Swapping residues in a minibinder against ribose-5-phosphate isomerase B

The target is bacterial allose-6-phosphate isomerase / ribose-5-phosphate isomerase B.

Target sequence: MNISKVYIASDHAGYEAKMQTKNILESMGLSVVDLGTNSASSSVDYPDFATLVASSIKSSDEFGVLICGSGIGISIAANRFSHIRCALSHNATVARLSREHNDANVLCFGARVVGSDVIKDMVEVFFATEFIGGRHQRRVEKLGACQCF

Starting minibinder: QSELEEDDDNYDELYDRLKKASKKSGNETIKDLMEVAKNYKKDGQEKEFIIIIKELRRLVIEDEAKEAASQ

Modelled complex:
Amino acid sequence: MNISKVYIASDHAGYEAKMQTKNILESMGLSVVDLGTNSASSSVDYPDFATLVASSIKSSDEFGVLICGSGIGISIAANRFSHIRCALSHNATVARLSREHNDANVLCFGARVVGSDVIKDMVEVFFATEFIGGRHQRRVEKLGACQCF
Amino acid sequence: QSELEEDDDNYDELYDRLKKASKKSGNETIKDLMEVAKNYKKDGQEKEFIIIIKELRRLVIEDEAKEAASQ
């Protein structure tokens, strides 16, 4: 699996989980770009940070992590971008399958939903798991072809 | 109050002021985000540039306030 960059961001609710995630990714030898937010105490709007990560991912070897309180809102915002496949995950099984079957390029979770051991397991498996291709490739291409009204 | 707290729609001018402030700071996060802002500006990604500039403004204002309180 070739990973040139991992872009990470969160709102204020996800700040601590983002810093843990950054440490895990760096311990795996990955190059991390932290796009904010930079404080747990200053309230910010999570769609802005989804935009930063989505706009930074420009090739198949670039990936992201997005975190908010529940993970739900930031995952919705990220999936507005047709090239983003953001997988809202709550355990390592979902994170692994999102890579194998869905070619997910952004891992997403809720800081108030998952504990630190679950975060570690999800991050490690997501960034160690390859897309299996085959029959899944055409389905992934259909995700990218969705139209806005 | 910091001159960076002014409500200013000229984000290129704000970027230049933040660039000067970042040279004075030992805060590595400010330096990293300045590089991100530079790349967004170079690539014509105006929406992303504005988001990062606002984040940088908040962070530099907090950093200046912390430094003033420690004197």
């Amino acid at each position: 699996m070739n990973i040139s960059k991992v872009y990470i961001a969160s709102d204020h609710a996800g700040y601590e989980a983002k810093m843990q995630t950054k440490n895990i990714l760096e311990s795996m030898g990955l190059s991390v770009v932290d796009l904010g937010t930079n404080s747990a105490s200053s309230s910010v709007d999570y769609p802005d940070f989804a935009t930063l990560v989505a706009s930074s991912i420009k090739s198949s070897d670039e990936f992201g992590v997005l975190i908010c309180g529940s993970g739900i809102g930031i995952s919705i915002a990220a999936n507005r971008f047709s090239h983003i496949r953001c997988a809202l995950s709550h355990n390592a099984t979902v994170a692994r399958l999102s890579r194998e079957h869905n070619d997910a390029n952004v891992l997403c979770f809720g800081a108030r939903v998952v504990g630190s051991d679950v975060i570690k397991d999800m991050v490690e498996v997501f960034f160690a798991t390859e897309f299996i291709g085959g029959r899944h490739q055409r389905r992934v291409e259909k995700l990218g072809a969705c139209q806005c009204f | 109050q910091s001159e960076l707290e002014e409500d200013d729609d000229n984000y290129d001018e704000l970027y230049d002021r933040l660039k000067k402030a970042s040279k004075k700071s030992g805060n590595e996060t400010i330096k990293d985000l300045m590089e991100v802002a530079k790349n967004y500006k170079k690539d014509g990604q105006e929406k992303e540039f504005i988001i990062i500039i606002k984040e940088l403004r908040r962070l530099v204002i907090e950093d200046e306030a912390k430094e003033a309180a420690s004197q």

All structures here are computed, and each effect on binding is a judgment from the predicted interface, with nothing measured.

Step 1. The binder's lysine 47 goes to proline and leucine 59 to isoleucine. Both sit in helix 3, where Lys47 rests against the target's Thr51 and Leu59 against its Asn38. Predicted engagement of the target wanes, and the variant cannot be placed reliably. Proline lacks the backbone NH that helices use for hydrogen bonding, so it is a natural suspect, but the swaps come as a pair.

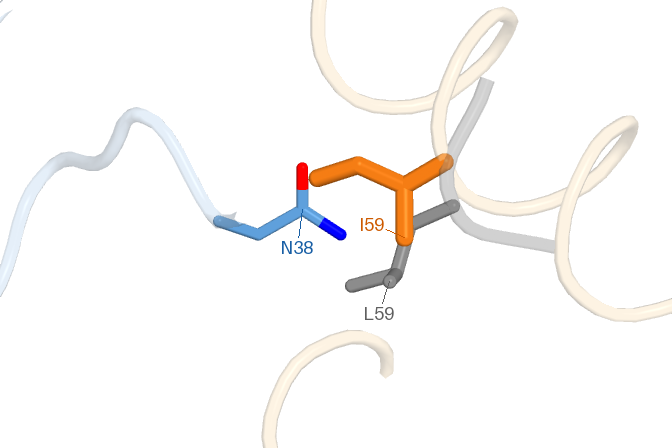
Leucine 59 to isoleucine by the target's Asn38, with the old side chain gray, the new one orange and target residues blue. Dashes in these pictures mark polar contacts in a single prediction; the description keeps to bonds found in a majority of the models.

Step 2. Helix 3 takes isoleucine 52 to leucine, isoleucine 53 to alanine and glutamate 55 to asparagine. Ile52 touches the target's Leu52, and Ile53 has no lasting target contact. Glu55 hydrogen-bonds to the target's Thr37 and Asn38 and leans on its Phe49. I'd call this set a predicted loser for binding. No dependable pose emerges, so I can only guess that asparagine is too short or that alanine weakens the binder's own packing.

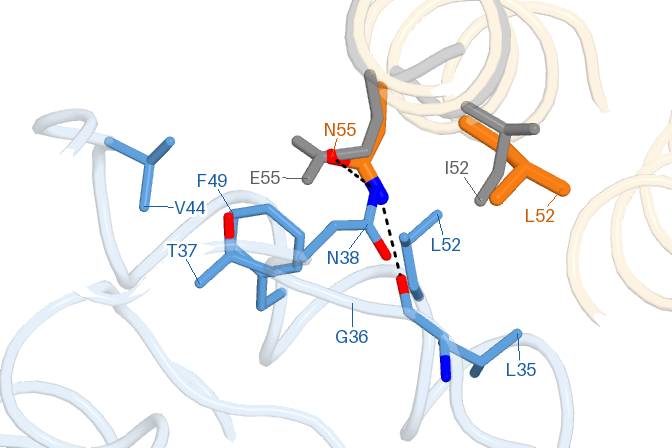
Glutamate 55 to asparagine and isoleucine 52 to leucine, with the target's Thr37, Asn38, Phe49 and Leu52.

Step 3. The swap is tyrosine 40 to phenylalanine, in helix 2. Tyr40 lies against the target's Leu52 and hydrogen-bonds to its Ser56. The variant shows a computed gain in affinity and is carried forward. The ring now rests on the target's Ser55, and the binder's Glu48 picks up the target's Thr51. The hydroxyl is apparently dispensable, perhaps because a plain ring settles against this target helix without a polar group to satisfy.

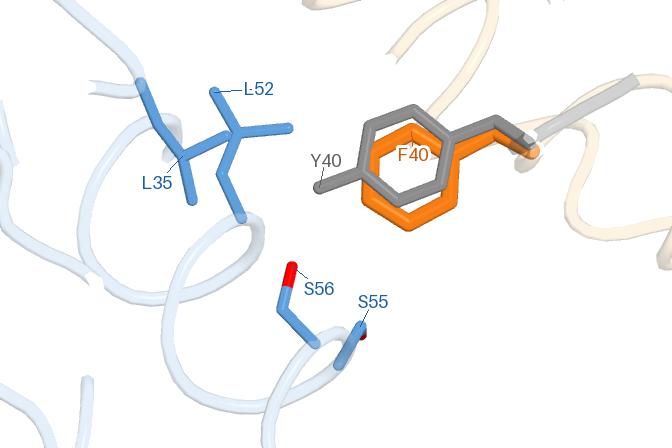
Tyrosine 40 to phenylalanine, with the target's Leu35, Leu52, Ser55 and Ser56.

Step 4. Next come leucine 33 to alanine, phenylalanine 40 to proline and glutamate 55 to glutamine. Leu33, in helix 2, touches the target's Leu35, Phe40 its Ser55, and Glu55 its Thr37, Asn38 and Phe49. Modelled engagement falls sharply against the best design so far, and no trustworthy pose remains. Proline removes the ring and probably distorts helix 2, though the other swaps may share the blame.

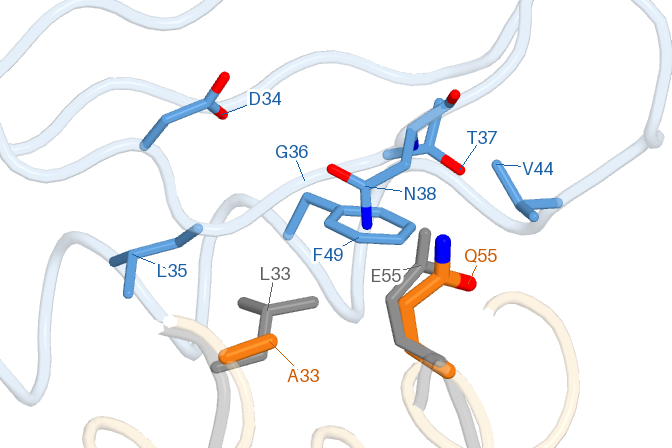
Glutamate 55 to glutamine and leucine 33 to alanine, laid onto the earlier design's pose, with the target's Leu35, Thr37, Asn38 and Phe49.

Step 5. This step combines threonine 29 to aspartate, glutamine 45 to glutamate and isoleucine 52 to leucine. Thr29, in helix 2, grazes the target's Asn38. Gln45, in the loop before helix 3, hydrogen-bonds to the target's Lys58, and Ile52 meets its Leu52. I'd call the trio a predicted winner, and all three stay. Asp29 forms a salt bridge with the target's Lys22, and Glu45 forms one with its Lys58. Leu52 keeps the old hydrophobic contact, while Phe40 gains the target's Ser56 and Glu55 loses a hydrogen bond to its Asn38. Pairing acids with lysines is the likely benefit, but no swap is isolated.

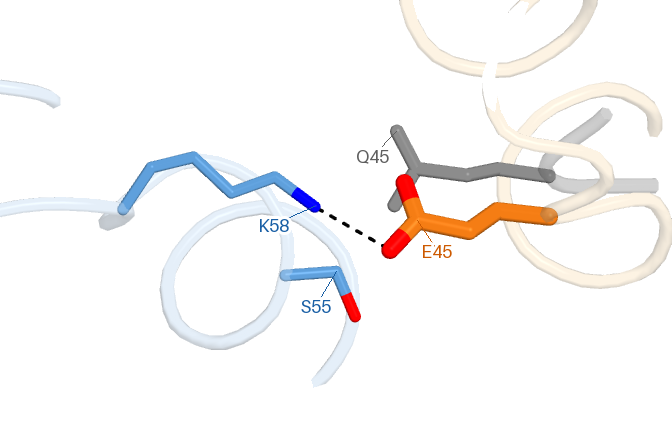
Glutamine 45 to glutamate, with the target's Ser55 and Lys58.

Step 6. Helix 3 gets lysine 47 to asparagine, leucine 52 to glutamine and glutamate 55 to leucine. Lys47 brushes the target's Thr51, and Leu52 sits on the target's own Leu52. Glu55 spans the target's Gly36, Thr37 and Phe49 and bonds to its Asn38 backbone. Computed affinity takes a large loss, so the variant is dropped. Asn47 finds no partner, Gln52 only skims the target's Leu35 and Leu52, and Leu55 retains just Phe49. Phe40 also loses the target's Ser56. I suspect a polar amide is a poor match for those two leucines.

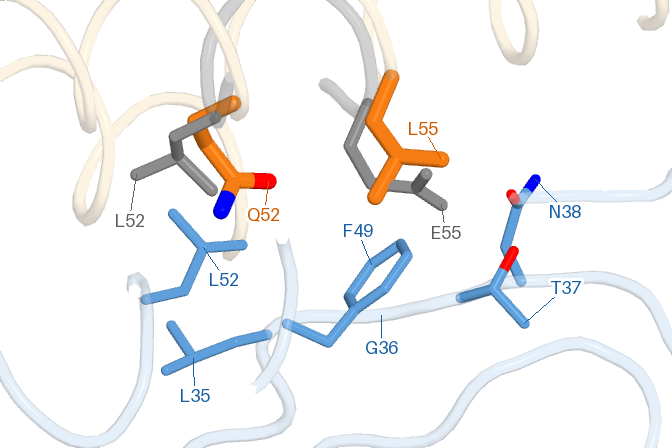
Glutamate 55 to leucine and leucine 52 to glutamine, with the target's Leu35, Thr37, Asn38, Phe49 and Leu52.

Step 7. Here it is methionine 34 to alanine, at a helix 2 position with no regular target contact. Predicted engagement persists essentially unchanged, and Met34 stays. Alanine makes no contact either, which suggests that the interface does not depend on this side chain.

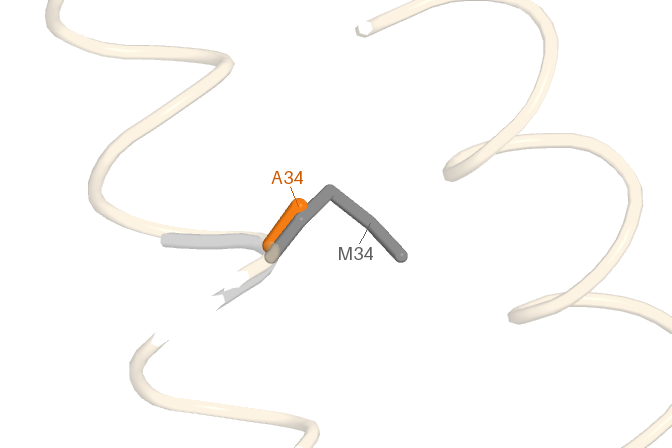
Methionine 34 to alanine, with no target residue near enough to draw.

Step 8. The swaps are leucine 33 to phenylalanine, glutamate 45 to asparagine and leucine 59 to lysine. Leu33 contacts the target's Leu35, Glu45 pairs with its Lys58, and Leu59 lies on its Asn38. I'd call this combination a loser for modelled binding, and it is set aside. Phe33 touches the target's Asp34 as well as Leu35, and Lys59 still reaches Asn38. However, Asn45 hardly meets Lys58, and the binder's Ile51 loses the target's Thr51. The missing salt bridge may outweigh what the larger ring adds.

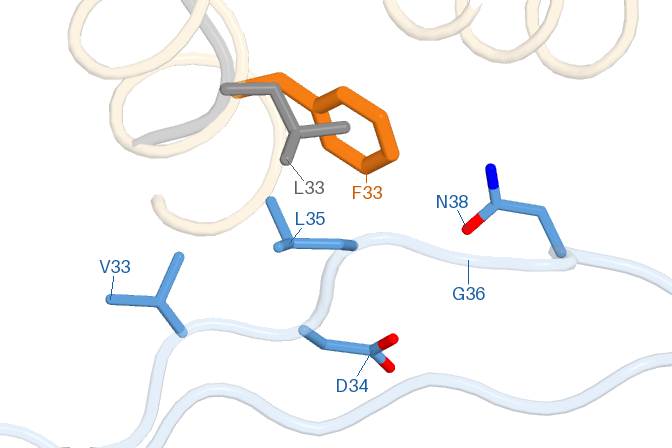
Leucine 33 to phenylalanine, with the target's Val33, Asp34, Leu35, Gly36 and Asn38.

Step 9. A charge is reversed in helix 2 with glutamate 28 to lysine. Glu28 has no consistent partner on the target. The prediction is a gain in affinity, making this the best design so far. Lys28 hydrogen-bonds to the backbone of the target's Val32, and the binder's Asp32 settles against its Val33. Lysine can donate a hydrogen bond to a carbonyl on this strand, which glutamate cannot, and that may be part of the reason.

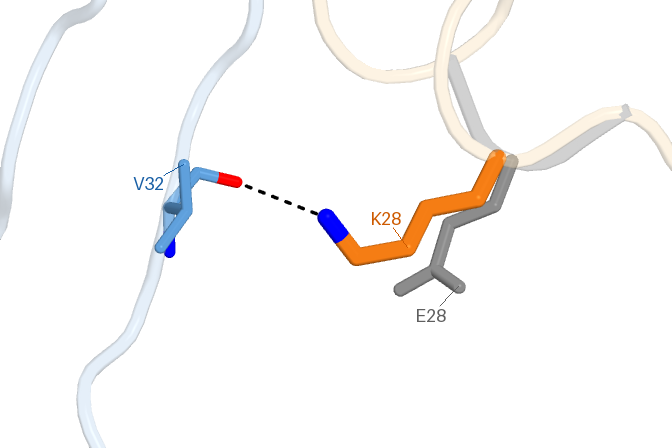
Glutamate 28 to lysine, with the target's Val32.

Step 10. Two side chains shrink, leucine 33 to valine and glutamate 48 to alanine. Leu33 rests on the target's Leu35. Glu48, in helix 3, lies across the target's Thr51 and Ser55 and hydrogen-bonds to the latter. Modelled engagement intensifies, and both swaps are kept. Val33 only grazes the target's Asp34, and Ala48 lightly touches its Thr51, Leu52 and Ser55. Glu55 leaves the target's Thr37 and now bonds to Asn38 through its own backbone. These lighter contacts don't explain the gain, although smaller side chains might let the helices seat more comfortably.

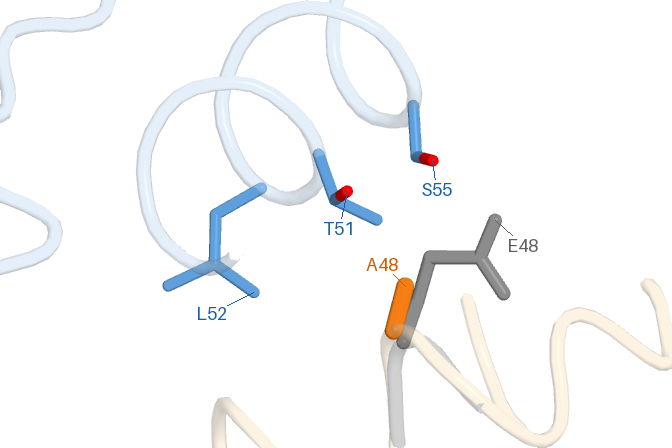
Glutamate 48 to alanine, with the target's Thr51, Leu52 and Ser55.

Step 11. Now glutamate 55 to valine is tried alone. Glu55 bonds to the target's Asn38 through both backbone and side chain, and touches its Phe49. I'd call the swap neutral for predicted binding, so glutamate remains. Valine keeps the backbone bond and the Phe49 contact. The carboxylate seems optional here, which cautions against blaming its removal for the losses in steps 2, 4 and 6.

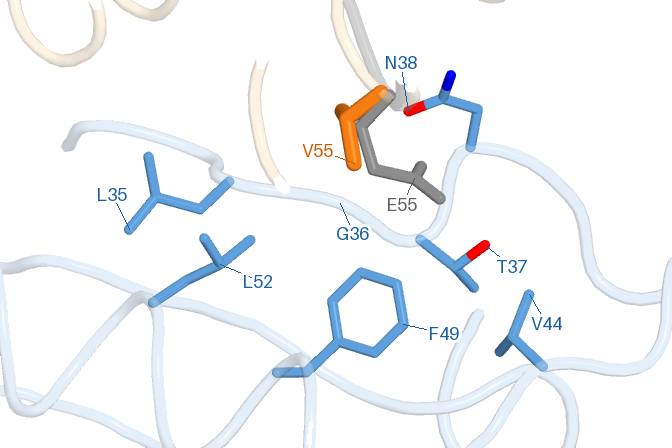
Glutamate 55 to valine, with the target's Gly36, Thr37, Asn38, Val44 and Phe49.

Step 12. This variant has phenylalanine 40 to serine, leucine 52 to tyrosine and glutamate 62 to aspartate. Phe40 covers the target's Ser55 and Ser56, and Leu52 its Leu35 and Leu52. Glu62, further along helix 3, skims its Asn38. Expected affinity drops steeply, and nothing is kept. Ser40 loses touch with the target, while Asp62 behaves much like glutamate. Tyr52 hydrogen-bonds to the target's Ser56 and Leu52 backbone, but both it and the binder's Val36 lose the target's Leu35. Val33 picks up that leucine, yet the new contacts apparently cannot replace the original hydrophobic fit.

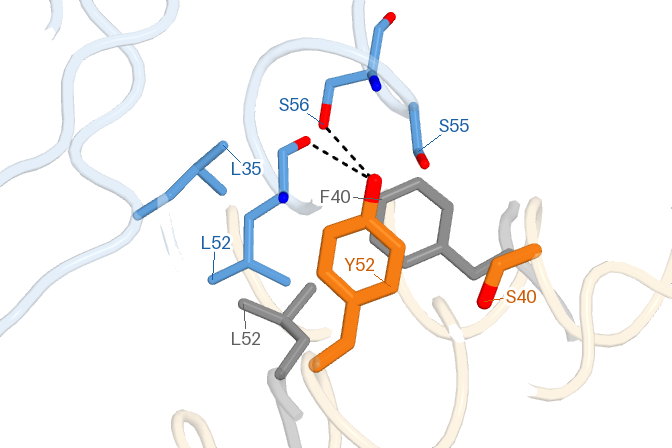
Leucine 52 to tyrosine and phenylalanine 40 to serine, with the target's Leu35, Leu52, Ser55 and Ser56.

Step 13. The single swap is alanine 48 to phenylalanine, where Ala48 just reaches the target's Thr51, Leu52 and Ser55. Computed engagement weakens greatly, so alanine stays. The ring lies against the target's Asp48, Thr51 and Leu52, and the binder's Lys47 gains a salt bridge to that Asp48. Meanwhile, Glu45 loses its bridge to the target's Lys58, and Phe40 gives up the target's Ser56 while gaining its Leu52. I infer that the bulky ring forces a poorer seating, despite the contacts it adds.

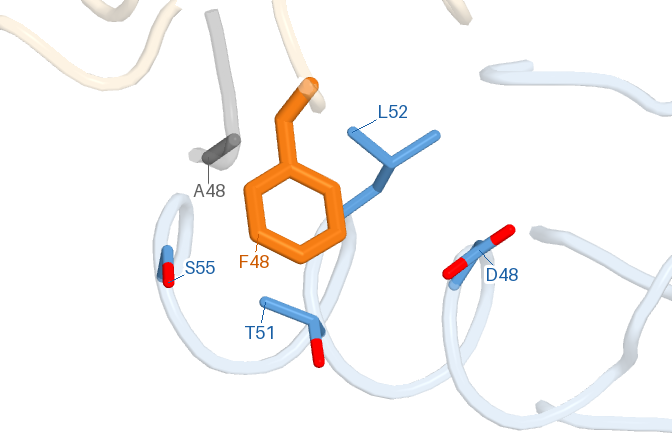
Alanine 48 to phenylalanine, with the target's Asp48, Thr51, Leu52 and Ser55.

Step 14. The binder's leucine 59 goes to methionine, at the spot facing the target's Asn38. I'd call it neutral for modelled binding, and it is not adopted. Methionine makes the same contact, so it seems a fair substitute. Elsewhere Val33 gains the target's Leu35, Glu55 rearranges its bonding to Asn38, and Lys28 loses its bond to the target's Val32, with no net effect.

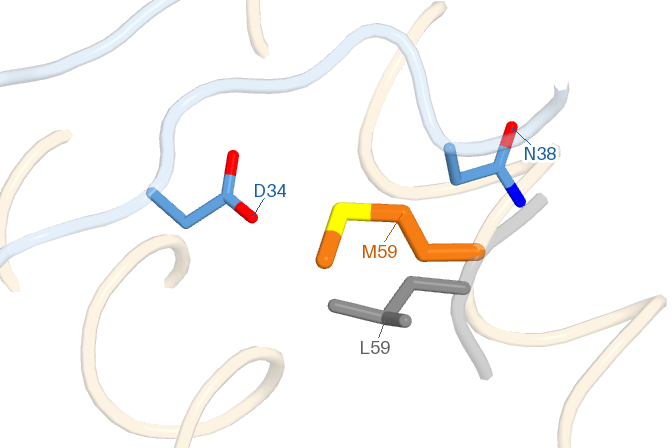
Leucine 59 to methionine, with the target's Asp34 and Asn38.

Step 15. The swap is glutamate 5 to alanine, in a loop near the binder's N-terminus that has no stable target contact. Predicted affinity shows no real change, and Glu5 stays. Alanine is equally uninvolved. The binder's Asp43 gains a salt bridge with the target's Lys58, and Lys28 again loses its bond. Shifts so remote from the swap may just be variation between models.

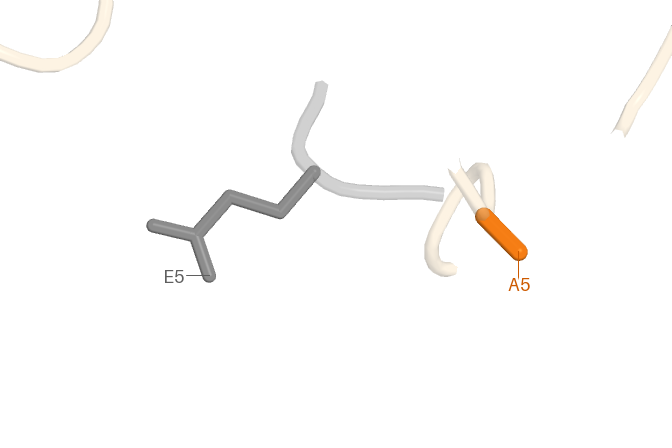
Glutamate 5 to alanine, with the old binder laid onto the new pose and no target residue near enough to draw.

Step 16. This one combines glutamate 13 to serine, leucine 59 to methionine and serine 70 to alanine. Glu13 in helix 1 and Ser70 at the end of helix 3 have no lasting target contacts, while Leu59 touches the target's Asn38. Expected engagement holds about level, and the swaps are left out. Ser13 and Ala70 remain off the interface, and Met59 keeps its Asn38 contact. Glu62 gains a hydrogen bond to that residue as Lys28 loses its bond to the target's Val32. The result fits step 14, with the added swaps apparently making little difference.

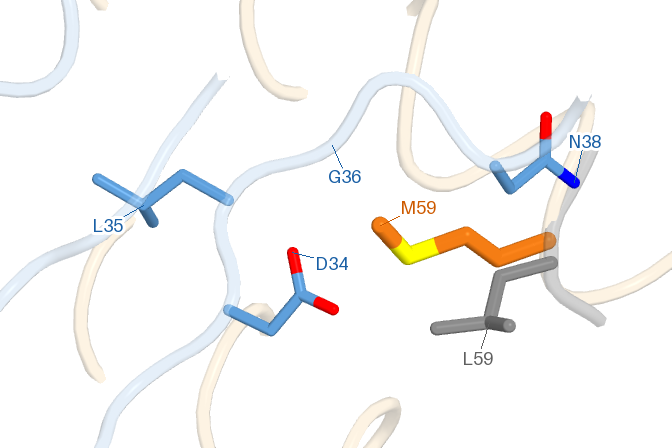
Leucine 59 to methionine, with the target's Asp34, Leu35, Gly36 and Asn38.

The overall best is the design from step 10, with a confidently modelled interface and far better predicted binding than the start. It carries Lys28, Asp29, Val33, Phe40, Glu45, Ala48 and Leu52.

Final sequence: QSELEEDDDNYDELYDRLKKASKKSGNKDIKDVMEVAKNFKKDGEEKAFIILIKELRRLVIEDEAKEAASQ

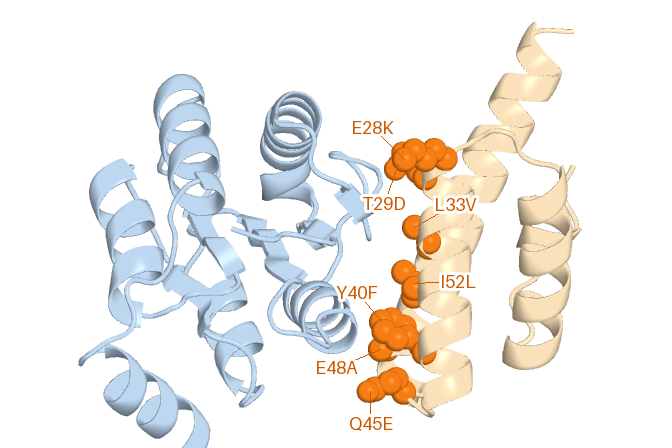
The final complex, with the target pale blue, the binder pale orange and the side chains that differ from the start as orange spheres.

The predictions favor a hydrophobic center built from helices 2 and 3. The binder's Val36, Ile51 and Leu52 cover the target's Leu35 and Leu52, and Phe40 lies over its Ser55 and Ser56. Position 40 does better with phenylalanine than tyrosine, and small residues at 33 and 48 do well together.

Around that center, the models favor acids at binder positions 29 and 45, facing the target's Lys22 and Lys58, although Asp29 also sits close to the target's like-charged Asp34. Lysine is preferred to glutamate at 28, even though its bond to the target's Val32 comes and goes. Near the target's Asn38 and Phe49 there is latitude, with glutamate or valine at 55 and leucine or methionine at 59.

The clearest thing to avoid is a bulky ring at 48. Helical prolines, serine at 40, asparagine at 45, and glutamine or tyrosine at 52 also appear in variants predicted to bind worse, though always alongside other swaps.